# A two-helix minibinder against S-adenosylmethionine decarboxylase

The target was the S-adenosylmethionine decarboxylase proenzyme from Chloroflexota: MNQLEPLGILILKSLGTQILLDLENCNSDILDDIDLIKTILKEAASLSGATIIGETFHKFQPVGVTGVVSIAESHICIHTWPEYSYASVDIFSCGDDFNLETASQIIGERLESTDSFSRVIERGLRDGQSNEDSNK

The starting design was a minibinder of 67 residues: DNHNFKSMEEALKWMFQQQINIKEDYIEYAKENGASKKKVAIAEFAAEDFKEFAEFEIEETRERERQ

Folding the sequences together gives this model.
């Protein structure tokens, strides 16, 4: 804010944006393939402008994958339900470097979803005053 | 390593704790390498948001498995 506040104009914005993405009619074989799910999320993050700092993925029995890709100011989390051809995806970013819409599109396309729903939630709204050193 | 968790709840607790640790390590790295107070605060907010997300996910899983 301090370096980017042109001409004294005060700007209200959220600290972060969250997308909750429900992907229906996915390819169930892809949803149960932990290595492919890992590849898809990492590609979505990278192609959307993010640098990955960590990842954790786990394959459940009898089916299903859960994974998280961490980015410094962001994350992507997925839960797959191959028995329902469904995946839930949570994408969160506090920075300007990560394009949430691009990441959502890539994930939906690579899971071969044909029906999706998303909700956008703004987190950490600021009151609009420049706060130079009272951030504590 | 490959873990044989007894439940989905246990797996999620472990997985989300790994990600919490990664984010906390990154925050300390950023502080030590001269990141601005604003950049650190944003990363700290993201880490806290992830903890809240993780708690919600674990609770939903616990309730599903109790049924």
């Amino acid at each position: 804010m301090n370096q980017l506040e042109p001409l004294g104009i005060l700007i209200l914005k959220s600290l972060g944006t969250q997308i909750l993405l429900d992907l229906e009619n996915c390819n169930s074989d892809i949803l149960d393939d932990i290595d492919l799910i890992k590849t898809i999320l990492k590609e979505a993050a990278s192609l959307s402008g993010a640098t990955i700092i960590g990842e954790t993925f786990h394959k459940f029995q009898p089916v299903g994958v859960t994974g998280v890709v961490s980015i410094a100011e962001s994350h992507i989390c997925i839960h797959t339900w191959p028995e329902y051809s469904y995946a839930s995806v949570d994408i969160f970013s506090c920075g300007d470097d990560f394009n949430l819409e691009t990441a959502s599109q890539i994930i939906g396309e690579r899971l071969e979803s044909t029906d999706s729903f998303s909700r956008v939630i703004e987190r950490g709204l600021r009151d609009g005053q420049s706060n130079e050193d009272s951030n504590k | 390593d490959n873990h044989n968790f007894k439940s989905m709840e246990e797996a999620l607790k472990w997985m989300f704790q790994q990600q919490i640790n990664i984010k906390e390590d990154y925050i300390e790295y950023a502080k030590e390498n001269g990141a601005s107070k604003k950049k650190v605060a944003i990363a700290e907010f993201a880490a806290e948001d992830f903890k809240e997300f993780a708690e919600f996910e674990i609770e939903e899983t616990r309730e599903r498995e109790r049924q």

The site lay mostly on the target's β-strands. Binder helix 1 ran from target Phe60, past Thr56, Val68 and Ser70, to Ile53 and Ala72. Helix 2 began near target loop residues Glu73 and Cys94, passed Phe92 and Arg123, and continued to His79. This surface mixed nonpolar patches with hydroxyls, histidines and charges.

Each variant was made from the current lead, the best design so far, and compared with it. All structures and changes in binding came from computation, not experiment.

## Helix 1 along the strands

The first variant, Q19Y, was much less likely to bind than the starting design, by the model. Binder Gln19 had lain against target Glu55 and Val68 and hydrogen-bonded to Thr56 and Ser70. The variant could not be placed reliably on the target, so its contacts were unknown. A rigid aromatic ring may have fitted poorly where a slender polar chain had been.

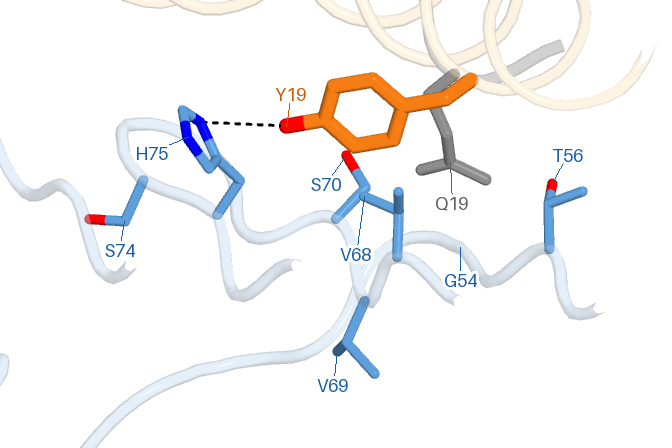
Q19Y near target Thr56, Val68 and Ser70, with the old side chain in gray, the new one in orange and target residues in blue. In every panel, a dashed line is a polar contact in that particular model; the text follows the consensus of the predictions, so the two can differ.

L12I left the predicted likelihood of binding about the same. Binder Leu12 touched target Thr66 and His79, whereas isoleucine reached only Thr66. An equally large nonpolar side chain apparently served despite its different branching. The starting design remained the current lead.

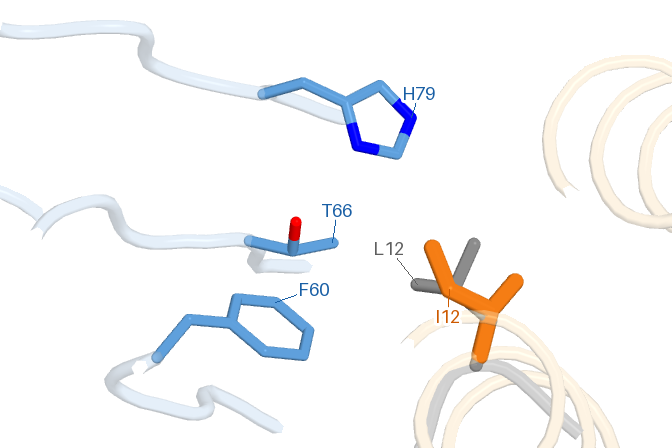
L12I beside target Phe60, Thr66 and His79.

Together, M8D and Q18F made binding less likely in the model. Binder Met8 had rested on target Phe60, while Gln18 only grazed target Thr56. No dependable complex emerged. Putting a carboxylate against a phenyl ring could have been costly, but its effect could not be separated from that of the added phenylalanine.

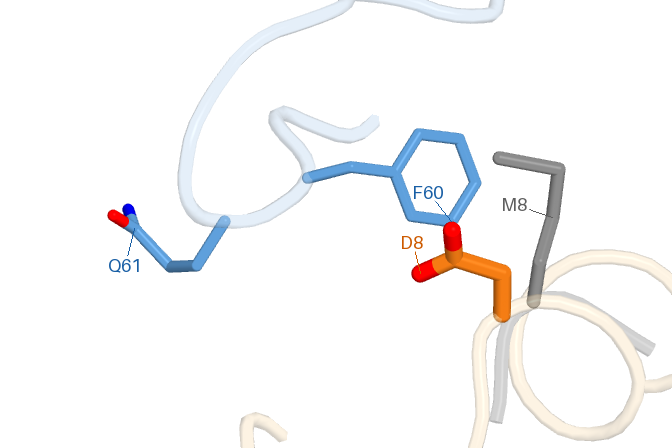
M8D next to target Phe60 and Gln61.

## Helix 2 and the target loops

The pair F45Q and E57T also lowered the modelled chance of binding. Binder Phe45 had covered target Leu15, Phe92, Cys94, Arg123 and Gly124, and binder Glu57 had hydrogen-bonded to target His79. The variant's position was uncertain. Loss of the aromatic surface, the shorter reach of threonine, or both could have been responsible.

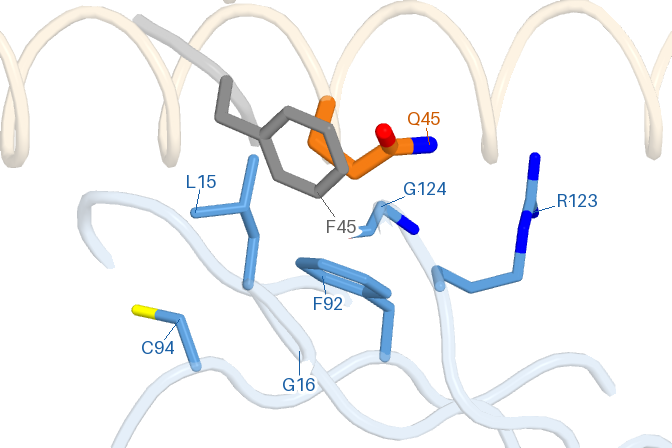
F45Q among target Leu15, Phe92, Cys94 and Arg123.

With I42N, the design was much more likely to bind, by the model, and became the current lead. Binder Ile42 had simply touched target Glu73 and Cys94. Asparagine kept those contacts and added hydrogen bonds to Glu73 and the backbone of Cys94. Its amide probably suited these loops because it offered partners to polar groups that a hydrocarbon could only cover.

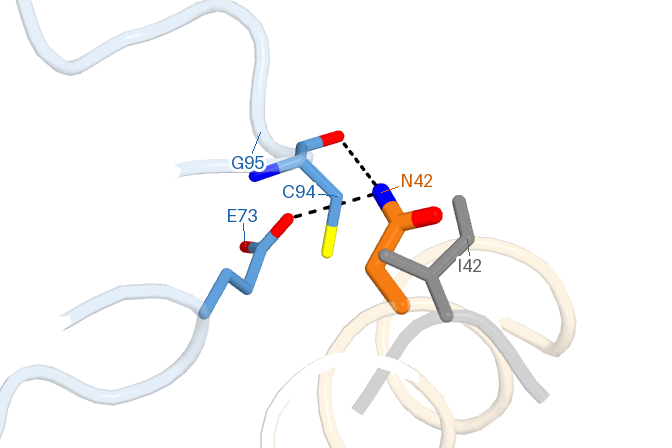
I42N with target Glu73, Cys94 and Gly95.

## The strand surface and its edges

A11N made the new lead much less likely to bind, according to the model. Binder Ala11 sat against target Phe60, and asparagine touched His58 as well. Among other shifts, binder Phe5 lost target His58, and binder Lys23 exchanged its hydrogen bond to the target's Ile71 backbone for one to His75. A larger, polar residue here may have disturbed the seating of the helix.

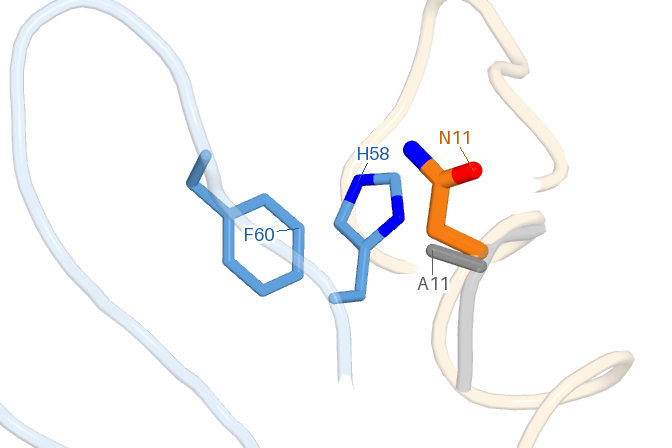
A11N beside target His58 and Phe60.

Combining L12G with D49N sharply reduced the predicted chance of binding. In the current lead, binder Leu12 touched target His79, but glycine held no lasting contact. Binder Asn49 stayed against target Phe92 without the salt bridge that Asp49 had made to target Arg123. Either loss could have mattered, as could glycine's tendency to destabilize helices.

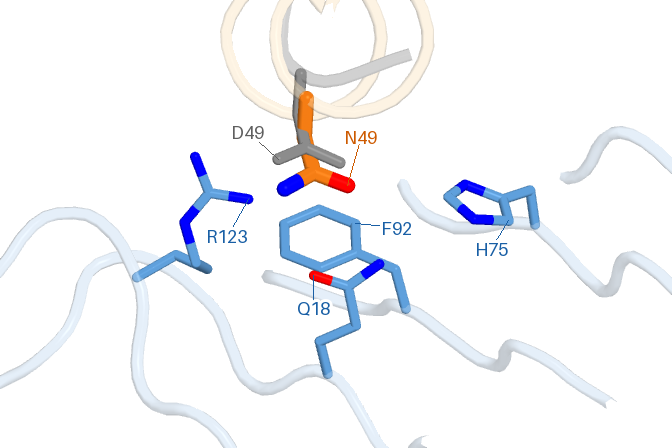
D49N near target Gln18, His75, Phe92 and Arg123.

The K23F variant was less likely to bind, by the model. Binder Lys23 had hydrogen-bonded to the backbone of target Ile71 and Ser74, while phenylalanine merely leaned on Ser70. A phenyl ring cannot replace an ammonium group as a donor to backbone carbonyls, which plausibly explained the decline.

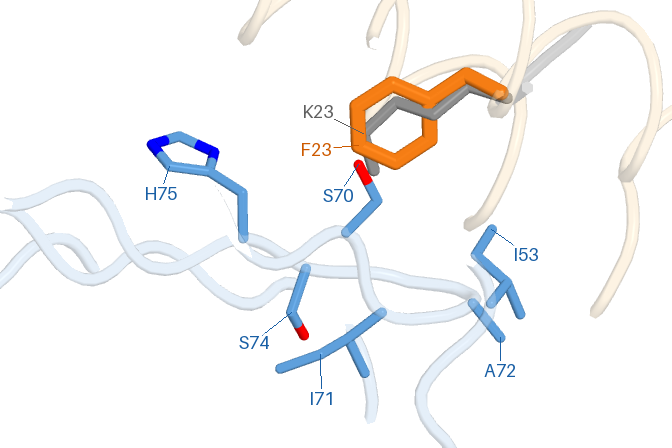
K23F with target Ser70, Ile71, Ala72 and Ser74.

L12T alone made binding much less likely in the model. Binder Leu12's contact with target His79 disappeared, and threonine found no stable replacement. Isoleucine had also lost His79 without a penalty, though in the starting design and while still touching Thr66. Since isoleucine and threonine are both β-branched, the comparison suggested a need for nonpolar bulk at this position.

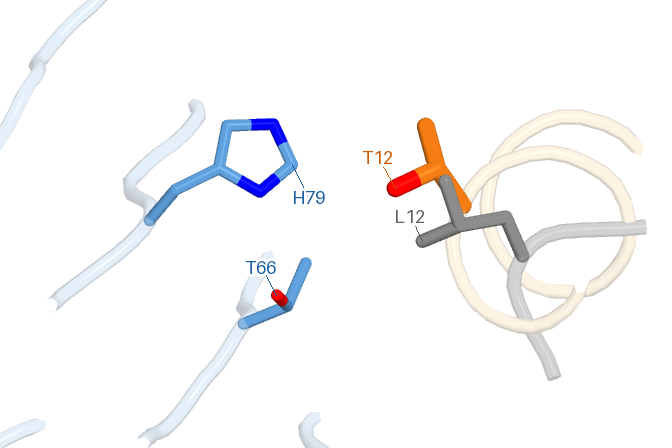
L12T near target Thr66 and His79.

## The middle of both helices

M15I with D49Q raised the predicted likelihood of binding, and both mutations joined I42N in the current lead. Binder Ile15 retained methionine's contacts with target Thr56, His58 and Thr66, but not Phe57. Binder Gln49 stayed on target Phe92 and replaced the salt bridge to Arg123 with close contact and a hydrogen bond. Binder Gln18 also settled against target Thr56, and binder Ala46 against target Phe92. A less flexible residue at 15 or a longer one at 49 might have helped, but neither was tested alone.

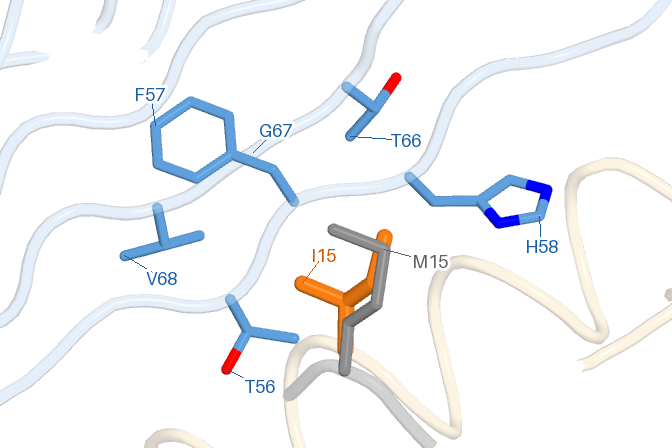
M15I among target Thr56, Phe57, His58 and Thr66.

A variant carrying A11L and Q19Y was much less likely to bind, by the model. Binder Leu11 added target His58 to alanine's contact with Phe60. Binder Tyr19 hydrogen-bonded to target His75 in place of glutamine's bonds to Thr56 and Ser70. Meanwhile, binder Leu12 lost target Thr66 and His79, and binder Phe16 lost target Val68. The added bulk may have displaced helix 1, consistent with the earlier result for Q19Y alone.

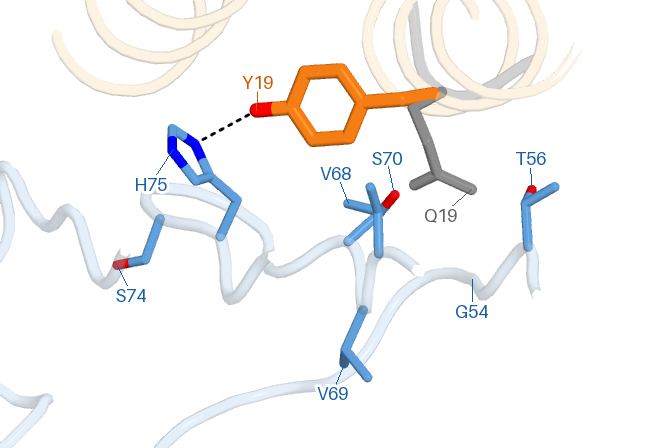
Q19Y with target Thr56, Val68, Ser70 and His75.

Q49H made no clear difference to the modelled chance of binding and was not kept. Like glutamine, binder His49 touched target Phe92 and Arg123 and hydrogen-bonded to the arginine, although binder Glu57 sat less closely against target His79. Either polar side chain seemed able to fill this role.

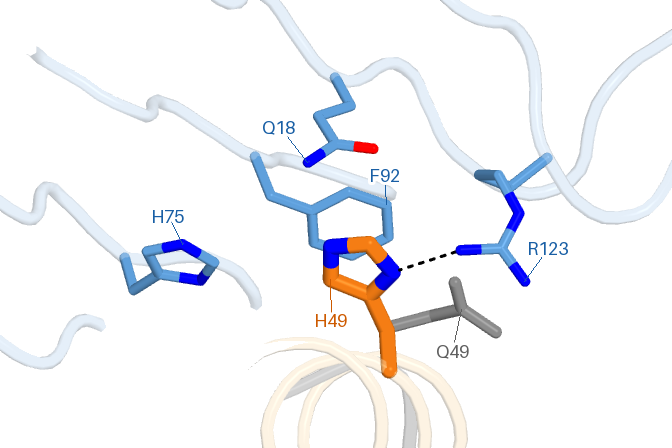
Q49H beside target Phe92 and Arg123.

After Q19N and A46L, predicted binding was less likely. The shorter binder Asn19 kept target Val68 and a hydrogen bond to Ser70 but lost Glu55 and Thr56. Binder Leu46 extended alanine's contacts with target Glu73 and Phe92 to Ser74, His75 and Cys94. However, binder Lys23 lost its bonds to the target backbone, and binder Leu12 lost target His79. Leucine may have crowded the loop, gaining local contact at the expense of interactions elsewhere, though this pair did not isolate it.

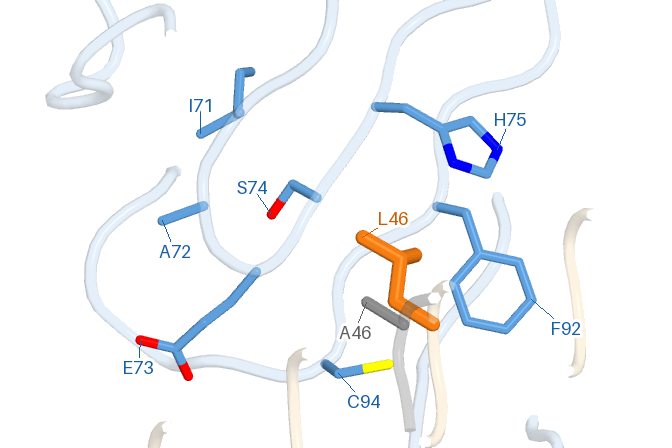
A46L among target Glu73, Ser74, His75, Phe92 and Cys94.

## Nonpolar patches and the rim

M8F with F45L was about as likely to bind as the current lead, by the model, and was set aside. Binder Phe8 met target Phe60 as methionine had. Binder Leu45 kept target Leu15 and Cys94 but gave up Phe92, Arg123 and Gly124, and binder Gln49 also lost target Arg123. A smaller nonpolar residue may have sufficed at 45, unless the two mutations offset each other.

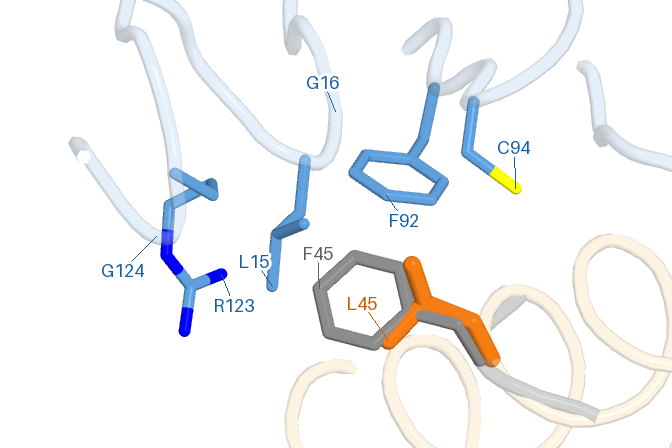
F45L near target Leu15, Phe92, Cys94 and Arg123.

The model rated I15D plus N42V much less likely to bind. Binder Ile15 had nestled among target Thr56, His58 and Thr66, and binder Asn42 had hydrogen-bonded to target Glu73. The variant gave no trustworthy arrangement to inspect. Burying a charge at 15 and removing the amide at 42 were both plausible costs.

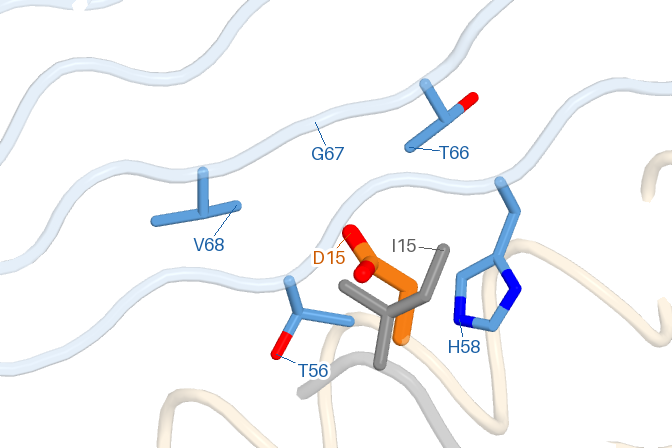
I15D with target Thr56, His58 and Thr66.

Y26H and E57K together lowered the predicted likelihood of binding. Binder His26 kept tyrosine's contacts with target Ile53 and Ala72, though with a smaller, more polar ring. Binder Lys57 still touched target His79 but lacked glutamate's hydrogen bond, and a salt bridge from binder Lys38 to target Asp96 disappeared. Any of these changes could have contributed.

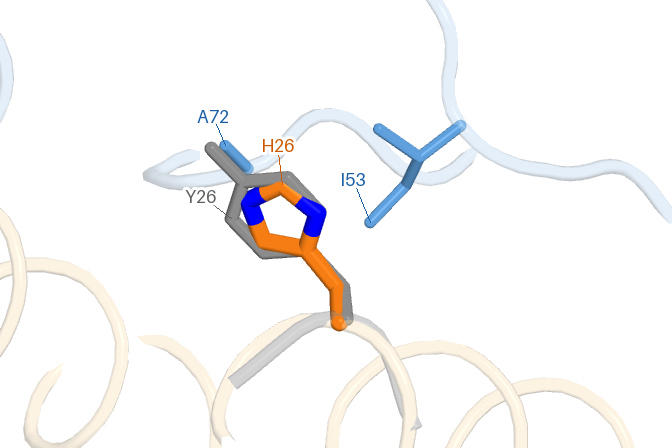
Y26H beside target Ile53 and Ala72.

## Around target Ser70

Q19E was more likely to bind, by the model, and was carried into the current lead. Binder Glu19 lay against target Val68 and Ser70 and kept a hydrogen bond to the serine. It gave up glutamine's interactions with target Glu55, Thr56 and the Ser70 backbone. A carboxylate may have been a better acceptor for the serine hydroxyl, but the contacts alone did not explain the gain.

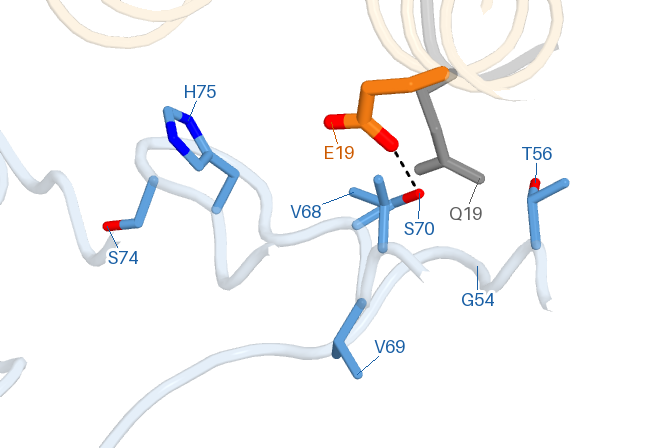
Q19E near target Thr56, Val68 and Ser70.

With E19N and K38R, the modelled chance of binding was essentially unchanged, and the current lead stood. Binder Asn19 preserved contact with target Val68 and the hydrogen bond to Ser70. Binder Lys38 had only brushed target Asp96, and arginine made no persistent contact. Asparagine's apparent acceptability here pointed toward A46L as the earlier liability, without proving it.

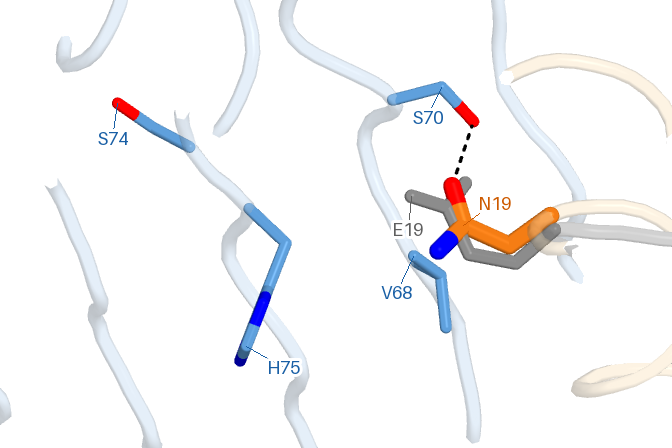
E19N with target Val68, Ser70, Ser74 and His75.

## What this target wanted from a binder

The best design overall carried M15I, Q19E, I42N and D49Q, and was much more likely to bind than the starting design, by the model.

Its sequence was: DNHNFKSMEEALKWIFQQEINIKEDYIEYAKENGASKKKVANAEFAAEQFKEFAEFEIEETRERERQ

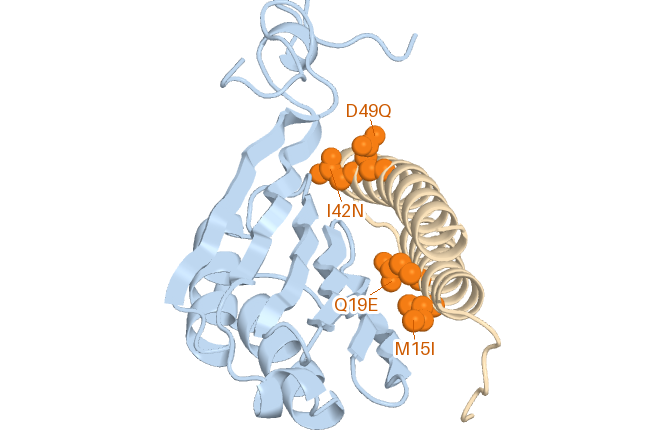
The whole final complex, with the target in pale blue, the binder in pale orange and side chains that differ from the start as orange spheres.

Along helix 1, the predictions favored nonpolar side chains of suitable size: a small alanine at binder position 11 against target Phe60, leucine or isoleucine at 12 near target Thr66, and isoleucine at 15, though that arrived in a pair. Binder Phe16, Phe50 and Phe53 covered the strands around target Val68 and Cys77 but were never varied. Position 45 accepted phenylalanine or, alongside M8F, leucine against target Leu15 and Cys94.

Around this nonpolar surface, the predictions favored well-placed polar groups. The clearest cases were binder Asn42 for target Glu73 and the Cys94 backbone, binder Glu19 for target Ser70, and binder Lys23 for the target backbone at Ile71 and Ser74. Less direct evidence supported glutamine or histidine at 49 facing target Arg123, and glutamate at 57 facing target His79.

The predictions argued against tyrosine at 19, phenylalanine at 23, asparagine at 11 and a small polar residue at 12. Aspartate at 8 or 15 and extra bulk at 46 were also suspect, although each was tested only in a pair. Matching the size and hydrogen-bonding needs of each patch appeared to matter more than touching additional target residues.